# An antibody Fv against a muconolactone isomerase domain protein

The site on this muconolactone isomerase domain-containing protein from Bacteroidota is largely helical, with acidic side chains lying beside hydrophobic ones. A binder has to compensate the carboxylates for the water they lose while also covering the nonpolar surface.

Target sequence: MINITAVILTLKEDVKLEELADVLKHEQEVIAQWKQAGYIHDMYLREGRKGAVILFNELTELKVTDLVESLPLMPYFKPAEYLNLLK

Starting Fv: VH: EVQLVESGGGLVQPGGSLRLSCAASEFTVSNRRMSWVRQAPGKGLEWVSVIDFDGSTYYADSVKGRFTISRDSSKNTLYLQMNSLRAEDTAVYYCARSNSWGLFQYWGQGTLVTVSS VL: DIQMTQPPSPLFASVGDRVTITCRASQSIKSYRAWYQQKPGKAPKLLIYKATSLVSGVPSRFSGSGSETEFTLTISSLQPDDFATYYCQQSLGYIITFGQGTKVEIK

The two are predicted to dock like this:
């Protein structure tokens, strides 16, 4: 059994990603660091540019919250949803 | 490791002012929800103030209008400006990083403020 | 503000005892319930969050239970390291309140 913490990230309704190029660049840098650290099991973009779903390897909800709240896009997300999954 | 180091505490007379500082390492204070929590000698914990990552601030009723929380990203430092100090403000003041659920996982060691004639 | 009430200190107990500390909130605080442990001269330490979830590294003898207005920290078999003061916390919104604390002392 592998524990997976899934995070559902939803952008606020009035966010225009085209105006956030620098923020998105820094977001990608953080995601790359997580990938190198082995934190990410998988990651998906949501249809309609609504946000993302990130699956984290063997990390607790508290740790995942700490990581997610470091994201440059954090101010532009609605409150994140968390799911504890088994693989 | 995350570290928070408070400074600026000391003895001050009633009605006086004092500014507390909290230097952070291993993270950027401007990107996190940061709080001040105090503890009077021999007493319980009392939340004082929070600044959210979008800059919104909130205060306990006991300090509202007298205390101001702020931060300086260039110095990676959180501040608490305390004005019109009263004897009941005497406490150890902790700097803490919280998450969006209001949980205080990272704390400094505290700095003592004594308000006395 | 939401008022948080704990049993008065001290709570006397012996090593091996089952210890329970009940906190009451003046209104429903949903799952925004937490417990902290504090030892003299130290900053508080988070033990339990989201009502029942244990922080990584906290011994399994600690557990949280109860409702949205009356909830309990349980230490199933008290150890010498567990003599400390315990605080409940609500964090439903930005305004945070703690219980007044319950000091667990040796009997």
């Amino acid at each position: 059994m592998i524990n997976i913490t899934a995070v559902i990230l939803t952008l606020k309704e009035d966010v225009k990603l085209e105006e956030l190029a620098d923020v998105l660049k820094h977001e990608q840098e953080v995601i790359a660091q997580w990938k190198q650290a082995g934190y990410i099991h998988d990651m998906y973009l949501r249809e309609g540019r609504k946000g993302a779903v990130i699956l984290f390897n063997e990390l607790t909800e508290l740790k995942v919250t700490d990581l997610v709240e470091s994201l440059p896009l954090m101010p532009y997300f609605k409150p994140a949803e968390y799911l504890n999954l088994l693989k | 490791e995350v570290q928070l180091v408070e400074s600026g505490g000391g003895l001050v007379q009633p009605g006086g002012s004092l500014r507390l500082s909290c230097a952070a390492s291993e993270f950027t204070v401007s990107n996190r929800r940061m709080s001040w929590v105090r503890q009077a000698p021999g007493k319980g914990l009392e939340w004082v103030s929070v600044i959210d990552f979008d800059g919104s601030t909130y205060y306990a009723d006991s300090v509202k209008g007298r205390f101001t929380i702020s931060r300086d990203s260039s110095k990676n430092t959180l501040y608490l400006q305390m004005n019109s100090l009263r004897a009941e403000d005497t406490a150890v003041y902790y700097c803490a990083r919280s998450n969006s659920w209001g949980l205080f996982q990272y704390w400094g060691q505290g700095t003592l403020v004594t308000v006395s004639s | 503000d939401i008022q948080m009430t704990q049993p008065p200190s001290p709570l006397f107990a012996s090593v091996g005892d089952r210890v329970t500390i009940t906190c009451r909130a003046s209104q429903s605080i949903k799952s925004y319930r937490a417990w902290y442990q504090q030892k003299p001269g130290k900053a508080p330490k988070l033990l339990i969050y989201k009502a029942t979830s244990l922080v990584s590294g906290v011994p399994s003898r600690f557990s949280g239970s109860g409702s949205e207005t009356e909830f309990t920290l349980t230490i199933s078999s008290l150890q010498p390291d567990d003599f400390a003061t315990y605080y409940c916390q609500q964090s439903l919104g930005y305004i945070i309140t703690f219980g007044q604390g319950t000091k667990v002392e040796i009997k």

Numbering runs sequentially along each chain rather than following an antibody scheme. All structures are computed, and every effect on binding is a prediction drawn from the modelled interface, not a measurement. Each design is built on and compared with the reference, the best design up to that point, beginning with the starting Fv.

## 1. Heavy-chain Phe53Met

Heavy-chain Phe53, in CDR-H2, rests against target Met74 and Pro75. Replacing it with methionine is predicted to leave binding about the same, so the reference stays. Methionine only grazes target Glu69 and Met74, while light-chain Tyr49 gains a hydrogen bond to target Glu61. The aromatic ring appears dispensable, at least when another hydrophobic group takes its place.

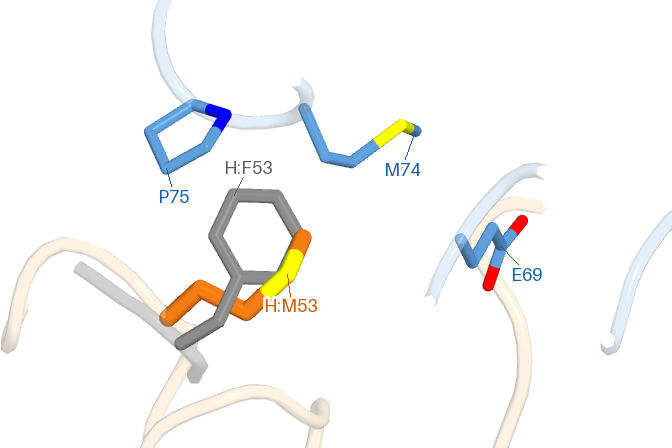
Heavy-chain Phe53Met beside target Glu69, Met74 and Pro75, with the old side chain gray, the new one orange and target residues blue. These views use one predicted model apiece and draw its polar contacts as dashes; some don't hold up in repeat predictions, and the text doesn't count them.

## 2. Heavy-chain Arg97Gln/Ser100Gly/Gln105Arg

All three replacements fall in CDR-H3, where Arg97 forms a salt bridge with target Asp66, Ser100 hydrogen-bonds to target Glu69, and Gln105 lies against target Leu62. The design is predicted to bind far worse and is dropped. It has no reliable pose. Removing both a charge and a hydroxyl that face carboxylates is a plausible cause, but the individual effects cannot be separated.

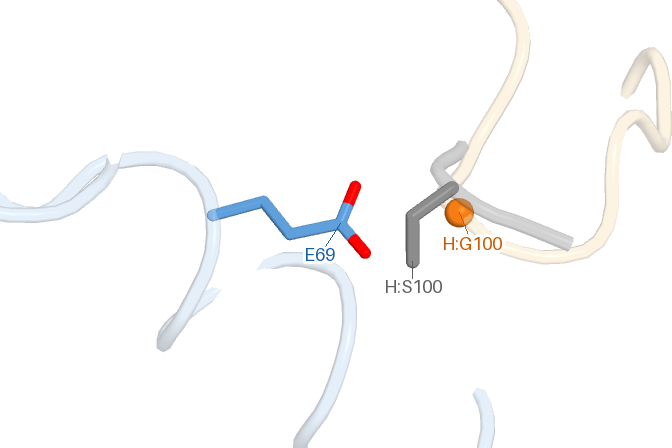
Heavy-chain Ser100Gly near target Glu69, overlaid on the reference pose.

## 3. Heavy-chain Arg32His/Ser100Thr/Trp101Phe

Heavy-chain Arg32, in CDR-H1, binds both the carboxylate and the backbone of target Asp66 and touches Ser70. Heavy-chain Ser100 engages target Glu69, and heavy-chain Trp101 covers target Glu61, Thr65 and Tyr82. The replacements are predicted to destabilize the complex greatly and are not kept. The binding geometry becomes uncertain. Although each looks conservative, histidine lacks arginine's reach and dependable charge, threonine adds a branch, and phenylalanine covers less surface.

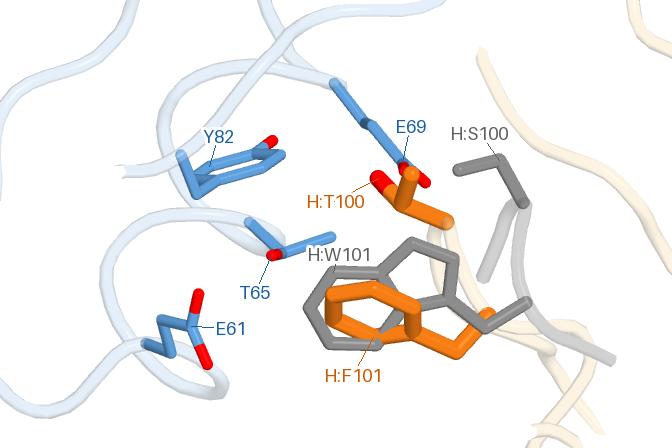
Heavy-chain Trp101Phe and Ser100Thr on the reference pose, with target Glu61, Thr65, Glu69 and Tyr82.

## 4. Heavy-chain Arg32Lys/Phe53Trp/Ser100His

In the reference, these residues meet target Asp66 and Ser70, Met74 and Pro75, and Glu69, respectively. Predicted binding is far worse, and the reference holds. No dependable pose emerges. Lysine retains the charge but may not reproduce arginine's hydrogen bonds, and either of the larger rings could crowd the interface.

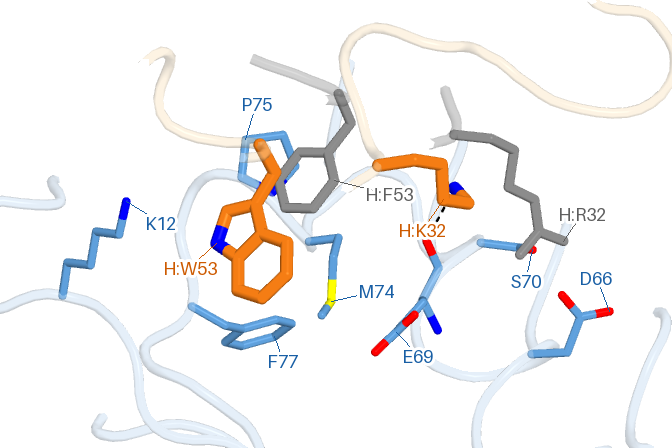
Heavy-chain Phe53Trp and Arg32Lys, with target residues including Asp66, Glu69, Ser70, Met74 and Pro75.

## 5. Heavy-chain Ser100Arg

Heavy-chain Ser100 hydrogen-bonds to target Glu69 through both its backbone and its hydroxyl. Arginine here is predicted to bind worse and is set aside. The backbone bond survives, but the long side chain reaches past Glu69 to bond with the backbone of target Ala80 and lie against Tyr82. These contacts apparently fail to repay the lost hydroxyl bond.

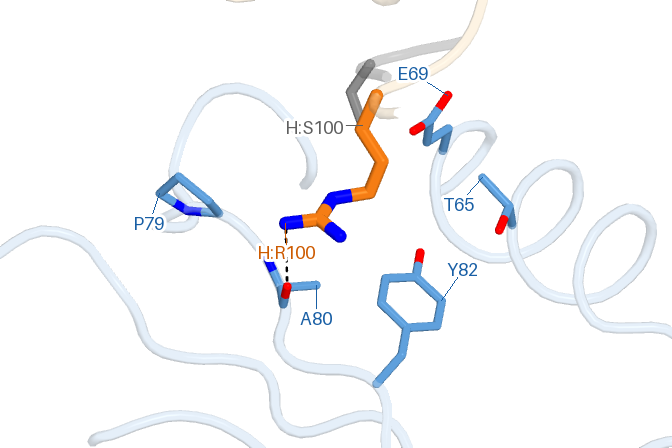
Heavy-chain Ser100Arg among target Thr65, Glu69, Pro79, Ala80 and Tyr82.

## 6. Heavy-chain Phe53Ile/Arg97Gln/Asn99Ser

Heavy-chain Phe53 contacts target Met74 and Pro75, heavy-chain Arg97 pairs with target Asp66, and heavy-chain Asn99 brushes target Leu62, Thr65 and Glu69. The combination is predicted to destabilize the complex severely and is discarded. The Fv cannot be placed with confidence. Arg97Gln recurs from design 2, which casts suspicion on the lost salt bridge without isolating it.

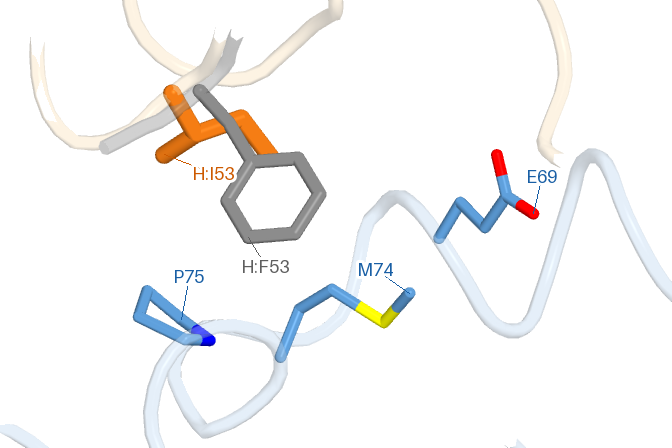
Heavy-chain Phe53Ile superimposed on the reference pose, near target Glu69, Met74 and Pro75.

## 7. Heavy-chain Gln105Arg/Tyr106Ile and light-chain Tyr49Ser

Heavy-chain Gln105 and the light-chain framework residue Tyr49 both sit against target Leu62, while heavy-chain Tyr106 hydrogen-bonds to target Asp66. This design is predicted to bind much worse, leaving the reference in place. Its pose is unresolved. The likely trouble is some mix of a charge beside the leucine, less cover over it, and a missing donor for the aspartate.

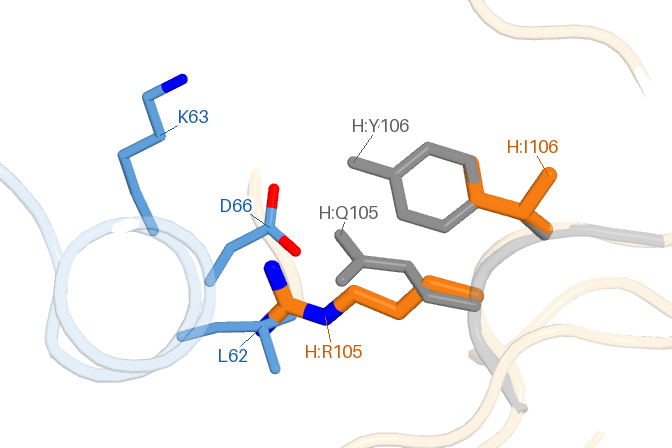
Heavy-chain Gln105Arg and Tyr106Ile on the reference pose, with target Leu62, Lys63 and Asp66.

## 8. Heavy-chain Arg32Gly

This replacement removes the side chain that grips target Asp66 and touches Ser70. It is predicted to destabilize the complex sharply and is not carried forward. No trustworthy pose remains. Since nothing else changes, the arginine looks like an anchor, though glycine may also loosen the loop.

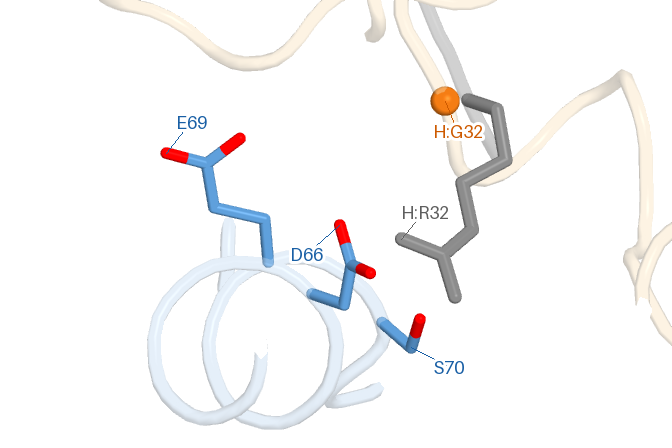
Heavy-chain Arg32Gly facing target Asp66, Glu69 and Ser70.

## 9. Heavy-chain Asn31Arg/Tyr106Arg and light-chain Tyr49Ile

Heavy-chain Asn31 grazes target Glu69, heavy-chain Tyr106 bonds to target Asp66, and light-chain Tyr49 covers target Leu62. The design is predicted to bind worse, and the reference is retained. Isoleucine still contacts Leu62, but heavy-chain Arg31 only skims target Glu69 and Pro72, and heavy-chain Arg106 finds no lasting partner. The added charges form no salt bridges, so the lost tyrosine hydrogen bond may go uncompensated.

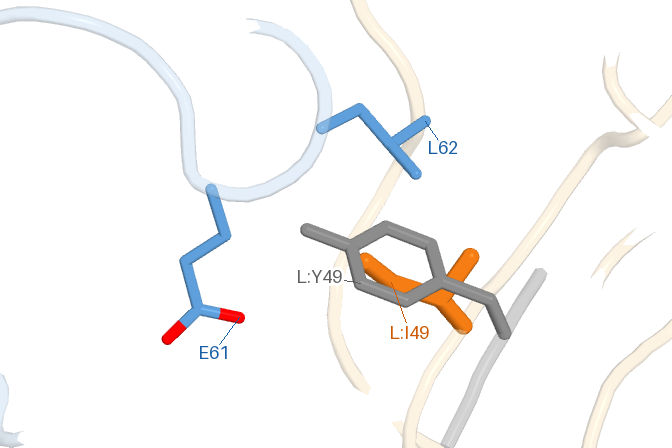
Light-chain Tyr49Ile next to target Glu61 and Leu62.

## 10. Heavy-chain Gln105Leu

Heavy-chain Gln105 holds a polar side chain against target Leu62. Leucine in its place is predicted to stabilize the complex, and this design becomes the reference. The new residue touches Leu62 only lightly, while heavy-chain Tyr106 settles against target Asp66 and light-chain Tyr49 hydrogen-bonds to target Glu61. That bond also appears in design 1 without benefit, so a likelier explanation is the removal of an amide from nonpolar surroundings.

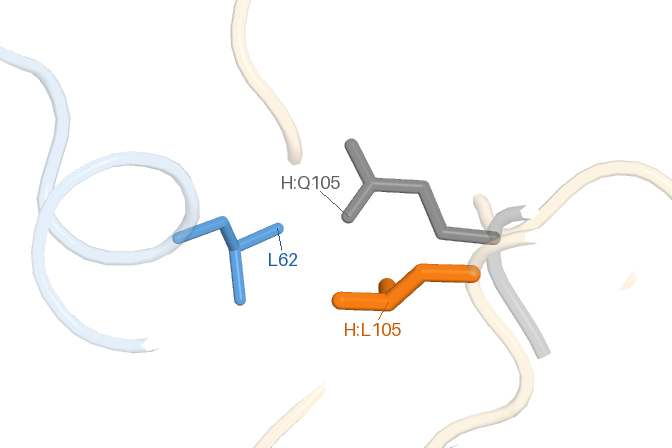
Heavy-chain Gln105Leu beside target Leu62.

## 11. Light-chain Gly93Glu

Light-chain Gly93, in CDR-L3, has no persistent contact with the target. Predicted binding is essentially unchanged with glutamate, which is not adopted. It too stays clear of the target, probably too far away for its charge to matter.

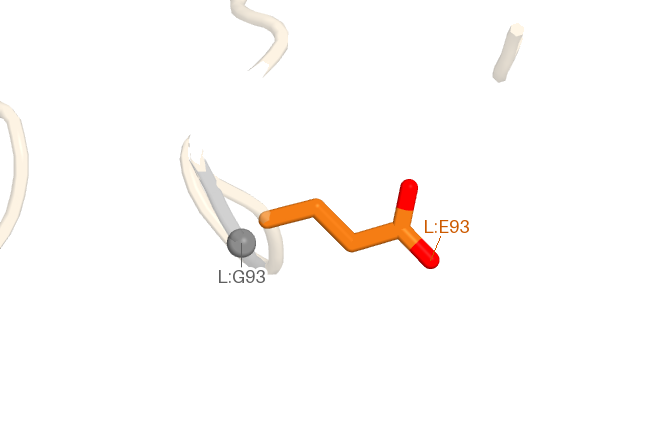
Light-chain Gly93Glu, with no target residue close enough to draw.

## 12. Heavy-chain Ser100Trp

Tryptophan replaces the serine whose hydroxyl and backbone bond to target Glu69. The result is predicted to bind far worse and is abandoned. The backbone bond persists, the indole lies against target Met74 and Pro79, and heavy-chain Phe53 gains contact with Glu69. As with arginine, extra surface seems a poor trade for a small, well-placed hydroxyl.

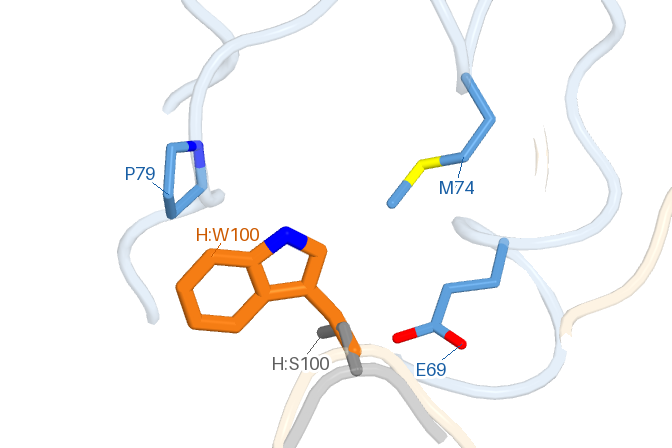
Heavy-chain Ser100Trp with target Glu69, Met74 and Pro79.

## 13. Heavy-chain Asn31Gln/Phe53Asp and light-chain Tyr49Ser

Heavy-chain Asn31 brushes target Glu69, heavy-chain Phe53 rests on target Pro75, and light-chain Tyr49 engages target Glu61 and Leu62. Together the replacements are predicted to destabilize the complex heavily, so none is kept. The model settles on no clear pose. Aspartate brings negative charge to a hydrophobic spot near Glu69, and serine gives up the tyrosine's ring and reach; either could be responsible.

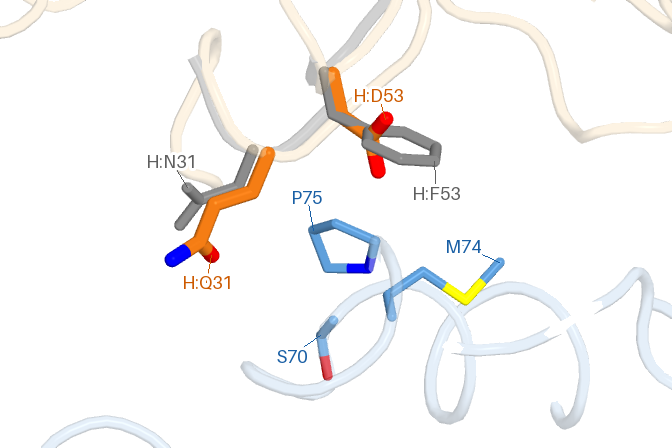
Heavy-chain Phe53Asp and Asn31Gln overlaid on the reference pose, with target Ser70, Met74 and Pro75.

## 14. Heavy-chain Ser98Val and light-chain Tyr32Lys/Arg33Leu

Neither heavy-chain Ser98, in CDR-H3, nor the two light-chain residues, in CDR-L1, touch the target consistently. The design is predicted to bind better and becomes the reference. The new residues also lack steady target contacts. Elsewhere, heavy-chain Asn99 gains a hydrogen bond to target Thr65, heavy-chain Phe53 trades target Pro75 for Glu69, and heavy-chain Tyr106 loses its packing against target Asp66. An indirect effect on loop shape is possible, but no single replacement can be credited.

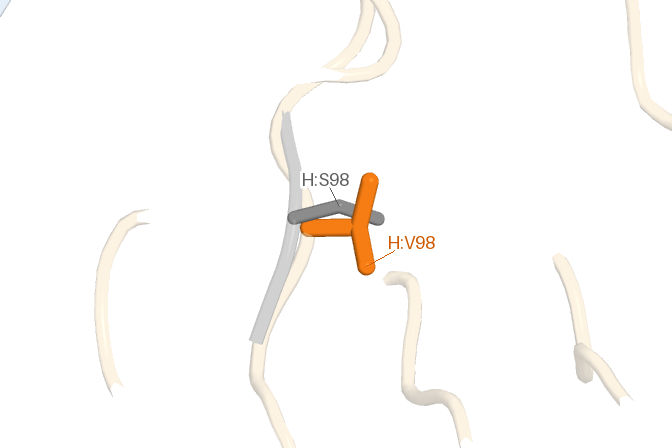
Heavy-chain Ser98Val, with no target residue near enough to show.

## 15. Heavy-chain Arg32Asn

Heavy-chain Arg32 now contacts target Glu69 as well as Asp66 and Ser70. With asparagine, the Fv is predicted to bind much worse, and the reference stands. The short amide merely grazes Glu69, though heavy-chain Tyr106 regains its packing on Asp66. Losing the salt bridge and the hydrogen bond to Asp66's backbone probably explains the drop, in line with the glycine result.

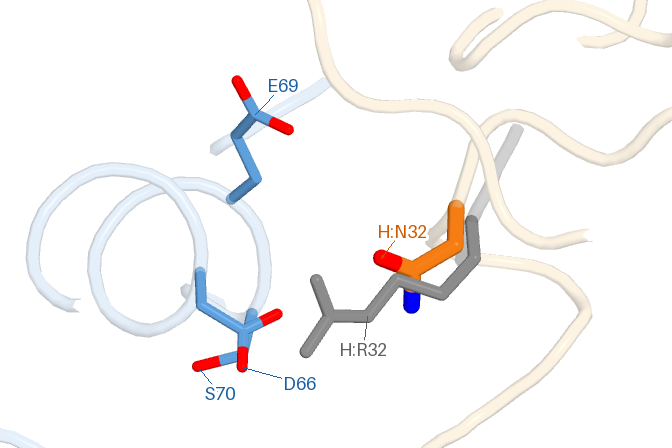
Heavy-chain Arg32Asn opposite target Asp66, Glu69 and Ser70.

## What the target wants from a binder

The best overall is design 14, carrying heavy-chain Ser98Val/Gln105Leu and light-chain Tyr32Lys/Arg33Leu. It is predicted to bind far better than the starting Fv, with moderate confidence in the modelled interface.

Final Fv: VH: EVQLVESGGGLVQPGGSLRLSCAASEFTVSNRRMSWVRQAPGKGLEWVSVIDFDGSTYYADSVKGRFTISRDSSKNTLYLQMNSLRAEDTAVYYCARVNSWGLFLYWGQGTLVTVSS VL: DIQMTQPPSPLFASVGDRVTITCRASQSIKSKLAWYQQKPGKAPKLLIYKATSLVSGVPSRFSGSGSETEFTLTISSLQPDDFATYYCQQSLGYIITFGQGTKVEIK

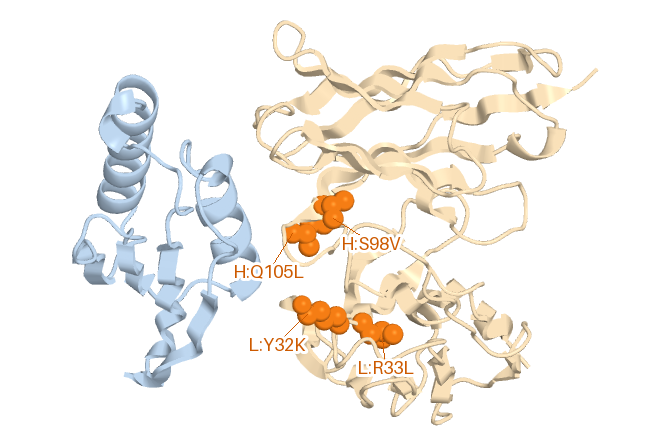
The final complex, with the target pale blue, the binder pale orange and side chains that differ from the start as orange spheres.

The predictions favor precisely placed partners for the target's carboxylates. Target Asp66 is held by heavy-chain Arg32, Arg97 and Tyr106, and target Glu69 by the small hydroxyl of heavy-chain Ser100. Single replacements support Arg32 and Ser100 directly, whereas the other two change only in combinations. Target Glu61 pairs with light-chain Lys50, which is untested, and light-chain Tyr49.

Around target Leu62, the predictions favor nonpolar cover, supplied by heavy-chain Leu105 alongside light-chain Tyr49 and Val55. Heavy-chain Trp101 spans the surface from target Glu61 to Tyr82, and heavy-chain position 53, by target Met74, accepts phenylalanine or methionine. Positions outside the contact surface can also help.

The changes to avoid are shortening heavy-chain Arg32, putting bulk at heavy-chain Ser100, and trading an established hydrogen bond for a positive charge simply because the site is acidic.